We began with a minibinder of 82 residues that laid its first and fifth helices against a mostly helical face of the target, an anti-sigma factor antagonist from Leptospira.

The target sequence was: MNFTTKQVKNHTVVTLEGSLDIYSAPALKKELHKIIDDGAESVAIDMINIKLLDSSGIALLANLQKKLKSEEGQFFLLNVSQDVMVILKLSSLDKFFTILGAEGELP

The starting binder was: SPTAKEIAKSAKEQILKEAPKEMSGLIKEMFAIIEEALDSGNTSNVVEEGQKAVAKYPENKAKYPLEVMALMLVAAFVALQN

Folding the sequences together gives this model.
């Protein structure tokens, strides 16, 4: 799975370029764990290209948040689509994640 | 964990409020599975048990895929807790 990264203030913004599912999540987890292990203390996942989120995708996002929180870091979701937000709200997982509209809202 | 229990409780309330009444059987069975996993601290099988529960309600899955996906997302979230 491809992704791009950039720095916005002290945040590493990761833009996902493909689907986040059972096939892509393991390789992406490995890559994002490396970013955190290399010293990123604040990570934002830009979901502008993500139309559908399955259980493998949520497992990855939750794992990343747990890893960052255990290291006193921060985790954000950006540009969550309306369809994904409906699913997150129905499951109350919108309360688990810190969700911002766009990267300009990063503190 | 307190966070997983609070999210599961909030999800149950929201899904029961928003979902069609004909899904009440599946919703109650799913949350019985989720709540037992949280109460016992054994979350290793919650996704598999949830999949088996969904399989018992093929008409709900066919008519209400968004609601079934939301139920499975709560189960997956709980499975990540220990």
């Amino acid at each position: 799975m491809n992704f791009t990264t950039k720095q916005v203030k002290n945040h590493t913004v990761v833009t996902l370029e493909g689907s986040l599912d059972i096939y892509s999540a393991p390789a992406l987890k490995k890559e994002l764990h490396k970013i955190i292990d290399d010293g990123a203390e604040s990570v934002a996942i830009d979901m502008i290209n993500i139309k559908l989120l399955d259980s493998s995708g949520i497992a990855l996002l939750a794992n990343l948040q747990k890893k960052l929180k255990s290291e006193e870091g921060q985790f954000f979701l950006l540009n969550v689509s309306q369809d994904v937000m409906v699913i997150l709200k129905l499951s109350s997982l919108d309360k688990f994640f810190t969700i911002l509209g766009a990267e300009g809202e990063l503190p | 964990s307190p966070t997983a229990k609070e999210i599961a409780k909030s999800a149950k309330e929201q899904i029961l409020k928003e979902a069609p009444k004909e899904m009440s059987g599946l919703i109650k069975e799913m949350f019985a599975i989720i709540e037992e996993a949280l109460d016992s601290g054994n979350t290793s099988n919650v996704v598999e048990e949830g999949q088996k529960a969904v399989a018992k309600y093929p008409e709900n899955k066919a008519k209400y895929p968004l609601e079934v996906m939301a139920l499975m997302l709560v189960a997956a979230f709980v499975a990540l807790q220990n």

All the structures and binding effects here were computed, and it would take experiments to confirm them.

In the binder's first helix, Ile7, Ser10 and Ala11 gathered around target Ser92, while Gln14, Ile15 and Glu18 met target Leu90. The fifth helix presented a hydrophobic stripe, from Leu66 to Leu80, to target residues including Ile58, Ile87, Leu93 and Phe96. Each trial made one mutation in the template, the best binder up to that point, and was judged against it.

The first trial was F77E, in the fifth helix, where the phenylalanine lay against target Leu93 and Phe96. It was predicted to weaken binding severely. The variant could not be placed on the target with confidence, probably because a carboxylate is a poor substitute for an aromatic ring among hydrophobic neighbors.

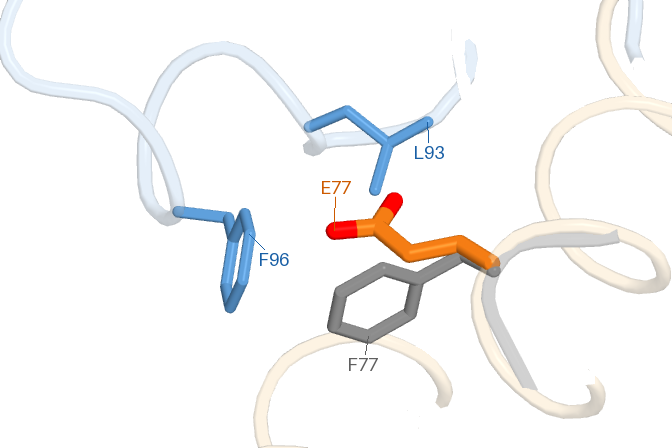
F77E is overlaid on the template's pose, with the old side chain in gray, the new one in orange, and target Leu93 and Phe96 in blue. In every panel, a dashed line is a polar contact in that particular model; the text counts only contacts that most of the models share.

Next came I7N, replacing an isoleucine that touched target Ser92 and Phe96. This was computed to be highly unfavorable. No reliable bound arrangement emerged. Asparagine is similar in size but polar, which suggested that the isoleucine's hydrophobic character mattered.

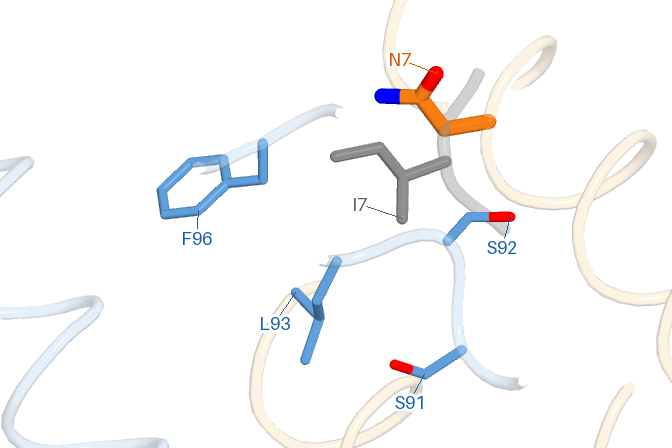
I7N is shown with target Ser91, Ser92, Leu93 and Phe96.

I7R put a long, positively charged side chain in place of that same isoleucine beside target Ser92 and Phe96. By the model, this variant was far less likely to bind. Its placement was also uncertain, and both results pointed to a need for nonpolar contact here.

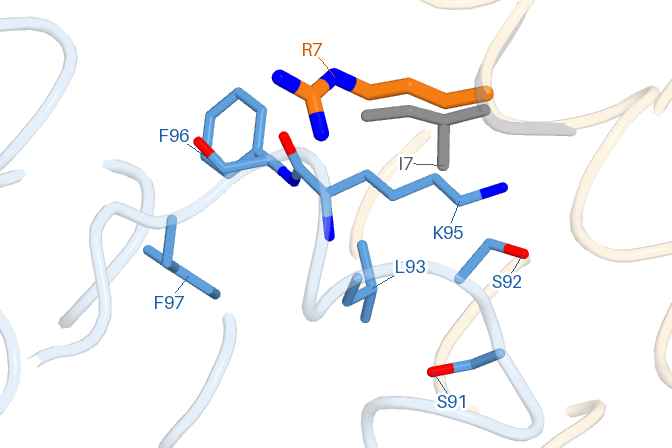
I7R is overlaid on the template's pose near target Ser92, Leu93, Lys95 and Phe96.

Q81E changed a loop glutamine near the binder's C terminus that had no consistent contact with the target. The mutation was predicted to strengthen binding. The glutamate reached target Lys66 and formed a salt bridge, so the gain plausibly came from pairing opposite charges at the edge of the interface. Q81E entered the template.

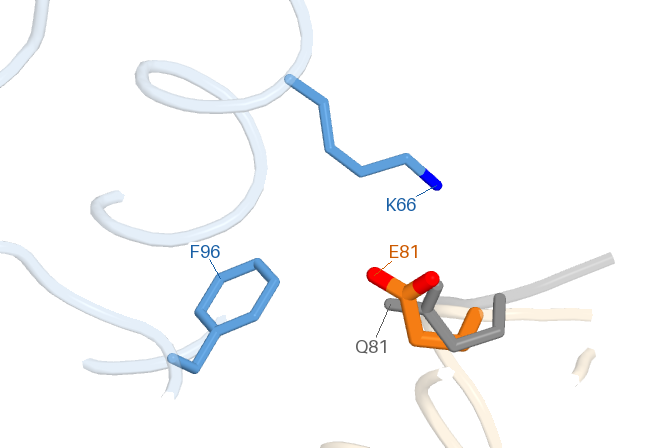
Q81E appears with target Lys66 and Phe96.

Back in the fifth helix, M69E replaced a methionine resting on target Ile87. It was predicted to stabilize the complex. The glutamate still touched Ile87 and gained no new partner, so the contacts did not explain the improvement. The template now carried both M69E and Q81E.

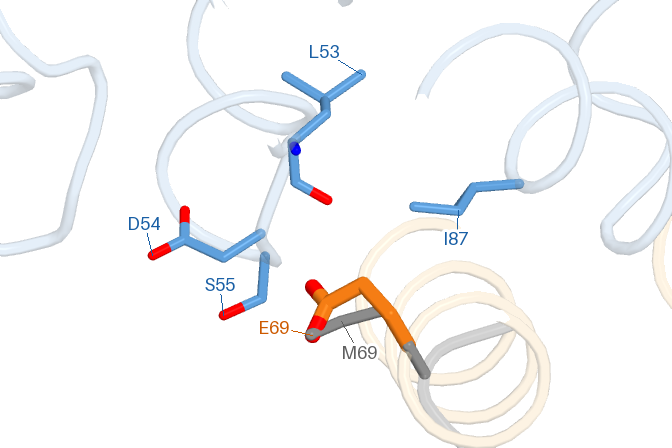
M69E is shown beside target Leu53, Asp54, Ser55 and Ile87.

One turn away, L66K replaced a leucine that contacted target Asp83, Val86 and Ile87. Predicted binding was essentially unchanged. The lysine made a salt bridge with Asp83 and kept Ile87 but lost Val86, while binder Ala70 picked up target Ser91. The charge pair may simply have offset the lost hydrophobic contact. The template kept Leu66.

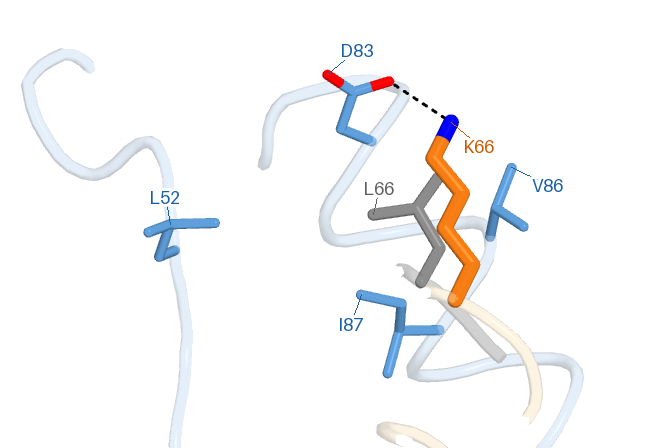
L66K appears with target Asp83, Val86 and Ile87.

L66R exchanged the same leucine, next to target Asp83, Val86 and Ile87, for arginine. This was computed to be about neutral. Arginine lay along Val86 and Ile87 without a salt bridge, and binder Ala70 again met target Ser91. The hydrocarbon stem of either basic residue could apparently do much of leucine's job. The template stayed as it was.

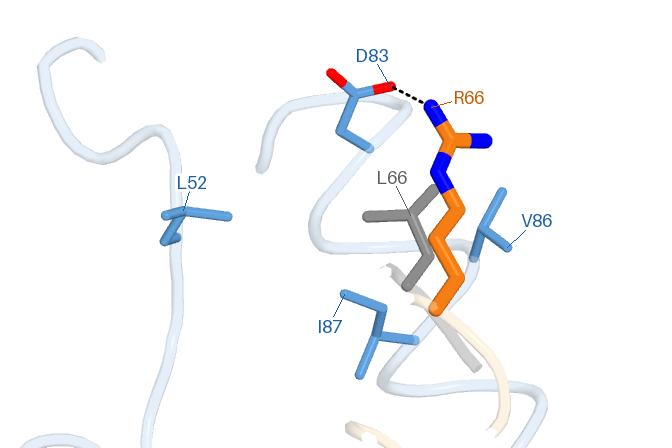
L66R is shown with target Asp83, Val86 and Ile87.

In the first helix, A11L enlarged an alanine that sat against target Ser91 and made a backbone hydrogen bond to target Ser92. It was predicted to diminish binding sharply. The model found no dependable way to seat the variant, perhaps because the backbones approached too closely here to admit a leucine.

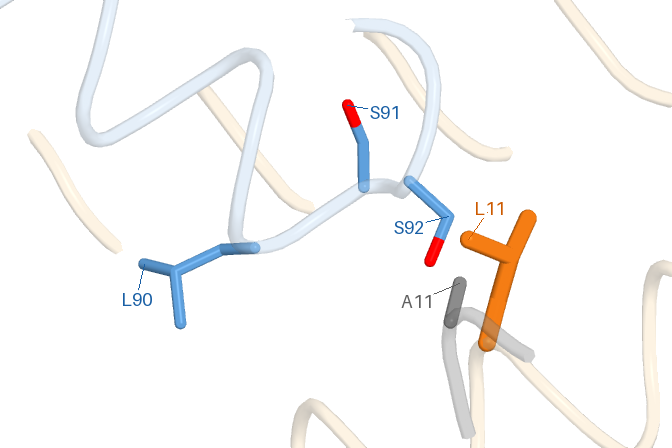
A11L is overlaid on the template's pose beside target Leu90, Ser91 and Ser92.

L73E altered the middle of the fifth helix's stripe, where the leucine touched target Asp54, Ile58, Ile87 and Leu93. It was predicted to destabilize the complex greatly. Glutamate retained only Ile58 and Ile87, and binder Leu66 lost target Asp83 and Val86. A negative charge among hydrophobic side chains, with an aspartate nearby, was probably costly.

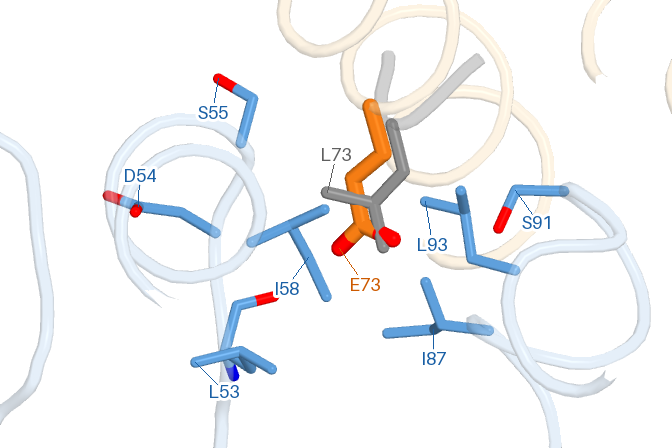
L73E is drawn among target Asp54, Ile58, Ile87 and Leu93.

A70V added a branched side chain where alanine had touched target Leu90. This was computed to be unfavorable. Valine reached target Ile87, Leu90 and Ser91, and binder Glu69 gained a hydrogen bond to the backbone of target Ser55. However, Glu69 left Ile87, and binder Leu66 left target Asp83 and Val86. The extra bulk seemed to shift the helix at its neighbors' expense.

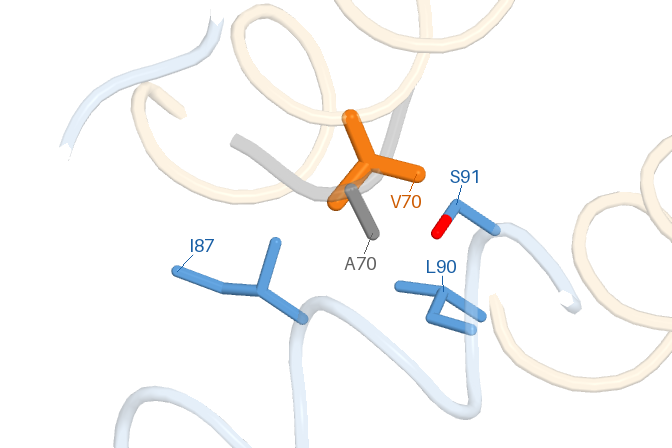
A70V appears with target Ile87, Leu90 and Ser91.

A70M gave that position beside target Leu90 a longer, more flexible side chain in place of alanine. By the model, the variant was much less likely to bind. There was no trustworthy complex to inspect, but crowding would fit both this result and the one for valine.

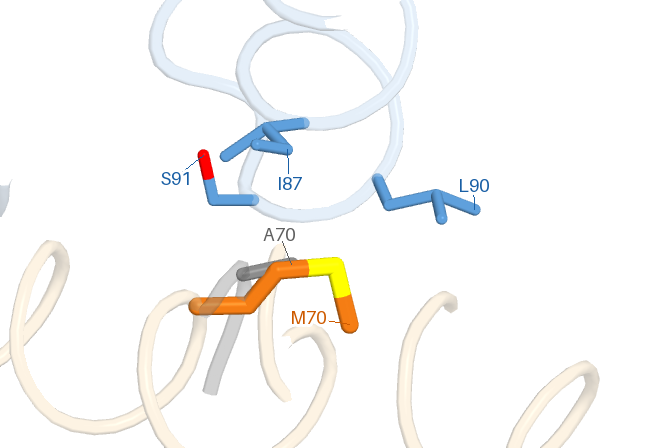
A70M is shown beside target Ile87, Leu90 and Ser91.

Q14K replaced a first-helix glutamine that also leaned on target Leu90. It was predicted to leave binding about the same. Lysine kept that contact, touched target Lys89 and donated a hydrogen bond to its backbone. Such a bond may be worth little where water can compete for it, and the mutation was not kept.

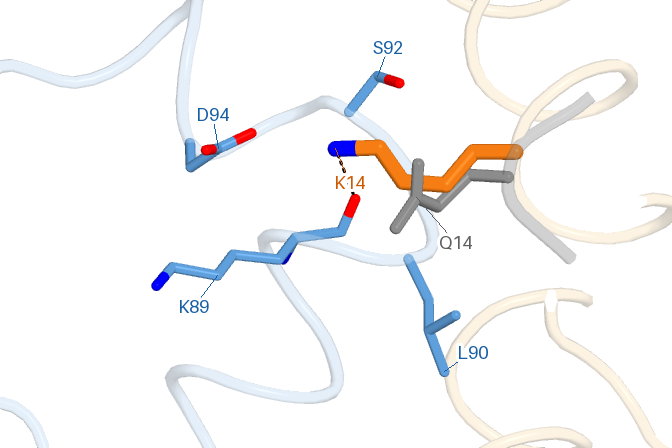
Q14K is drawn with target Lys89, Leu90, Ser92 and Asp94.

With L73A, the leucine that contacted target Asp54, Ile58, Ile87 and Leu93 became an alanine. This was predicted to boost binding greatly. Alanine itself touched only Ile58, and binder Ala76 lost target Ser55. But binder Glu69 gained a hydrogen bond to the Ser55 backbone, while binder Phe77 and Leu80 reached target Ala62 and Asn63, respectively. The leucine had probably been propping the helix away from a better fit. L73A joined M69E and Q81E in the template.

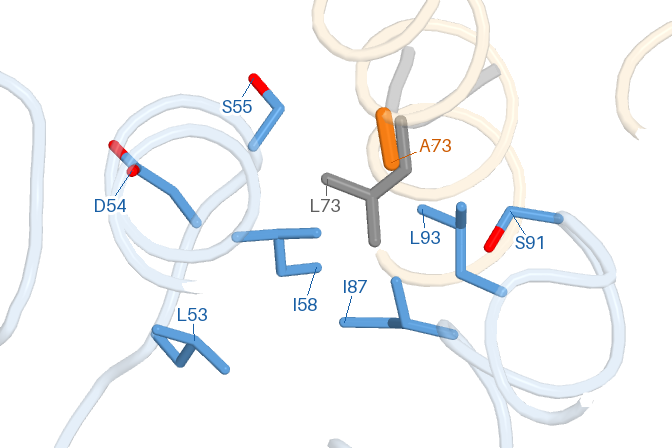
L73A is shown among target Asp54, Ser55, Ile58, Ile87 and Leu93.

A73N then changed the new alanine, which touched target Ile58, to asparagine. It was predicted to weaken binding substantially. Asparagine kept Ile58 and hydrogen-bonded to the backbone of target Ser55, and binder Ala76 regained Ser55. Meanwhile, binder Leu66 lost target Asp83 and Val86, and binder Glu69 lost target Ile87. The hydrogen bond apparently could not pay for a larger, polar group in this tight space.

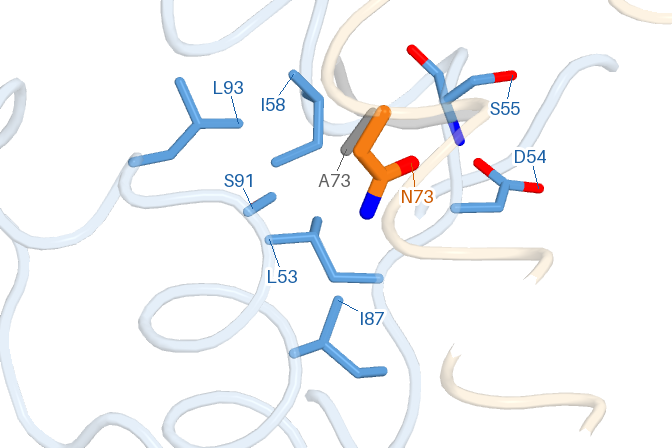
A73N appears with target Asp54, Ser55, Ile58 and Ile87.

A70S added a hydroxyl to an alanine that now contacted both Ile87 and Leu90 on the target. The effect was computed to be roughly neutral. Serine preserved those contacts. Binder Glu69 gained contact and a hydrogen bond with target Ser55, but also came near the like charge of target Asp54. Serine was presumably small enough to fit, and the template retained alanine.

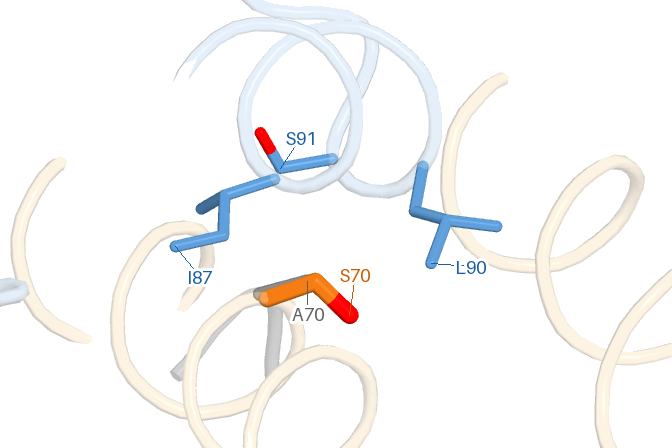
A70S is drawn beside target Ile87, Leu90 and Ser91.

A73M swapped the alanine against target Ile58 for methionine. It was predicted to diminish binding. Methionine spread across target Leu53, Asp54, Ser55, Ile58 and Ile87, and binder Ala76 recovered Ser55. Yet binder Ile7 lost target Leu93, and binder Leu66 lost target Asp83 and Val86. Bulk here again seemed to disturb the wider fit, although a flexible, nonpolar side chain cost less than asparagine had.

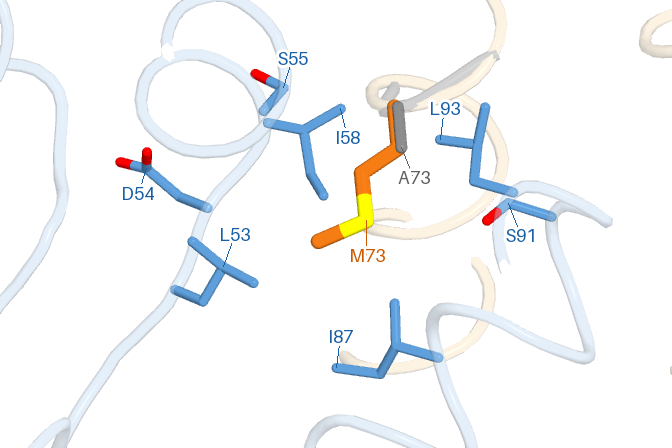
A73M is shown among target Leu53, Asp54, Ser55, Ile58 and Ile87.

A11H put histidine in place of the alanine that touched target Ser91 and made a backbone hydrogen bond to target Ser92. This was computed to be strongly unfavorable. Both interactions survived, and histidine added a hydrogen bond to the backbone of target Leu90. Binder Glu67 and Ala70 picked up Leu90 and Ser91, respectively, while binder Ile15 lost Leu90. The contacts alone hardly explained so large a penalty, but as with leucine, a shortage of room was plausible.

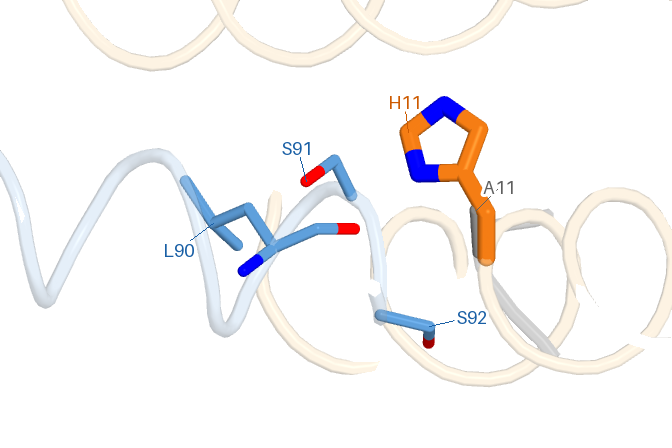
A11H appears with target Leu90, Ser91 and Ser92.

Q14I exchanged the glutamine on target Leu90 for a branched hydrophobic residue. By the model, the variant was about as likely to bind as the template. Isoleucine maintained the contact, although binder Glu18 lost Leu90, and binder Ser10 and Ala11 lost their backbone hydrogen bonds to target Ser92. A more hydrophobic contact may have balanced those losses. The mutation was not carried forward.

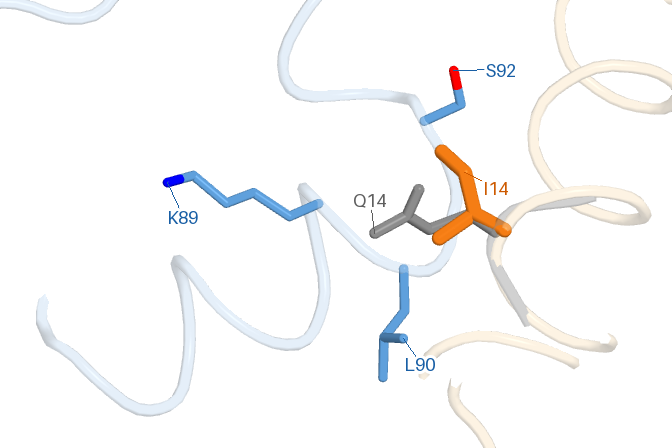
Q14I is drawn with target Lys89, Leu90 and Ser92.

Q14E turned the same glutamine beside target Leu90 into its acidic counterpart. The predicted stability of the complex held about level. Glutamate also rested on Leu90, suggesting that this position was exposed enough to accept either charge. The template kept Gln14.

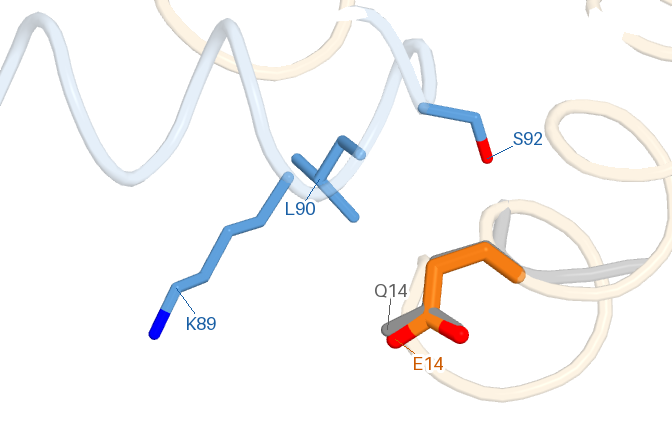
Q14E is shown beside target Lys89, Leu90 and Ser92.

The best design of the series therefore carried M69E, L73A and Q81E. Its interface was modelled with confidence, and it was predicted to bind far more strongly than the starting design.

Its sequence was: SPTAKEIAKSAKEQILKEAPKEMSGLIKEMFAIIEEALDSGNTSNVVEEGQKAVAKYPENKAKYPLEVEALMAVAAFVALEN

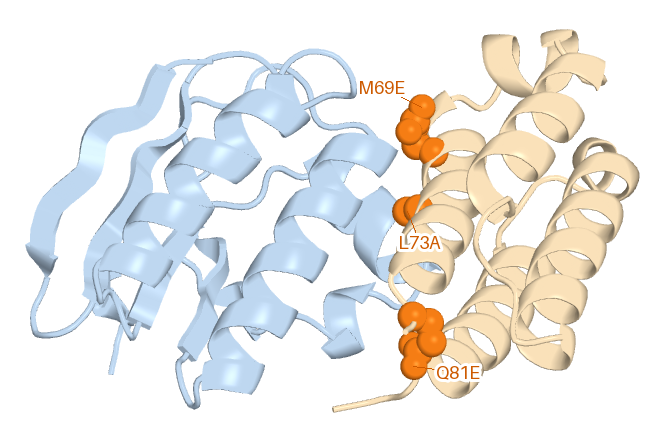
The whole final complex is shown with the target in pale blue, the binder in pale orange, and the M69E, L73A and Q81E side chains as orange spheres.

So what did this target want from a binder? The predictions favored hydrophobic side chains at binder positions 7 and 77, isoleucine and phenylalanine, facing the target's Leu93 and Phe96 patch. They favored small residues where the helices appeared to approach the target most closely: alanine at binder position 11, alanine or serine at 70, and alanine at 73. They also favored glutamate at binder position 81, paired with target Lys66, and at 69, for less evident reasons. Binder position 66 accepted leucine or a long basic residue, and position 14 tolerated every replacement tried.

The things to avoid, by these predictions, were polar or charged side chains at binder positions 7, 73 and 77, and bulk at 11, 70 and 73. A larger residue could make more contacts of its own and still weaken predicted binding, most likely because the seating of the whole helix mattered more.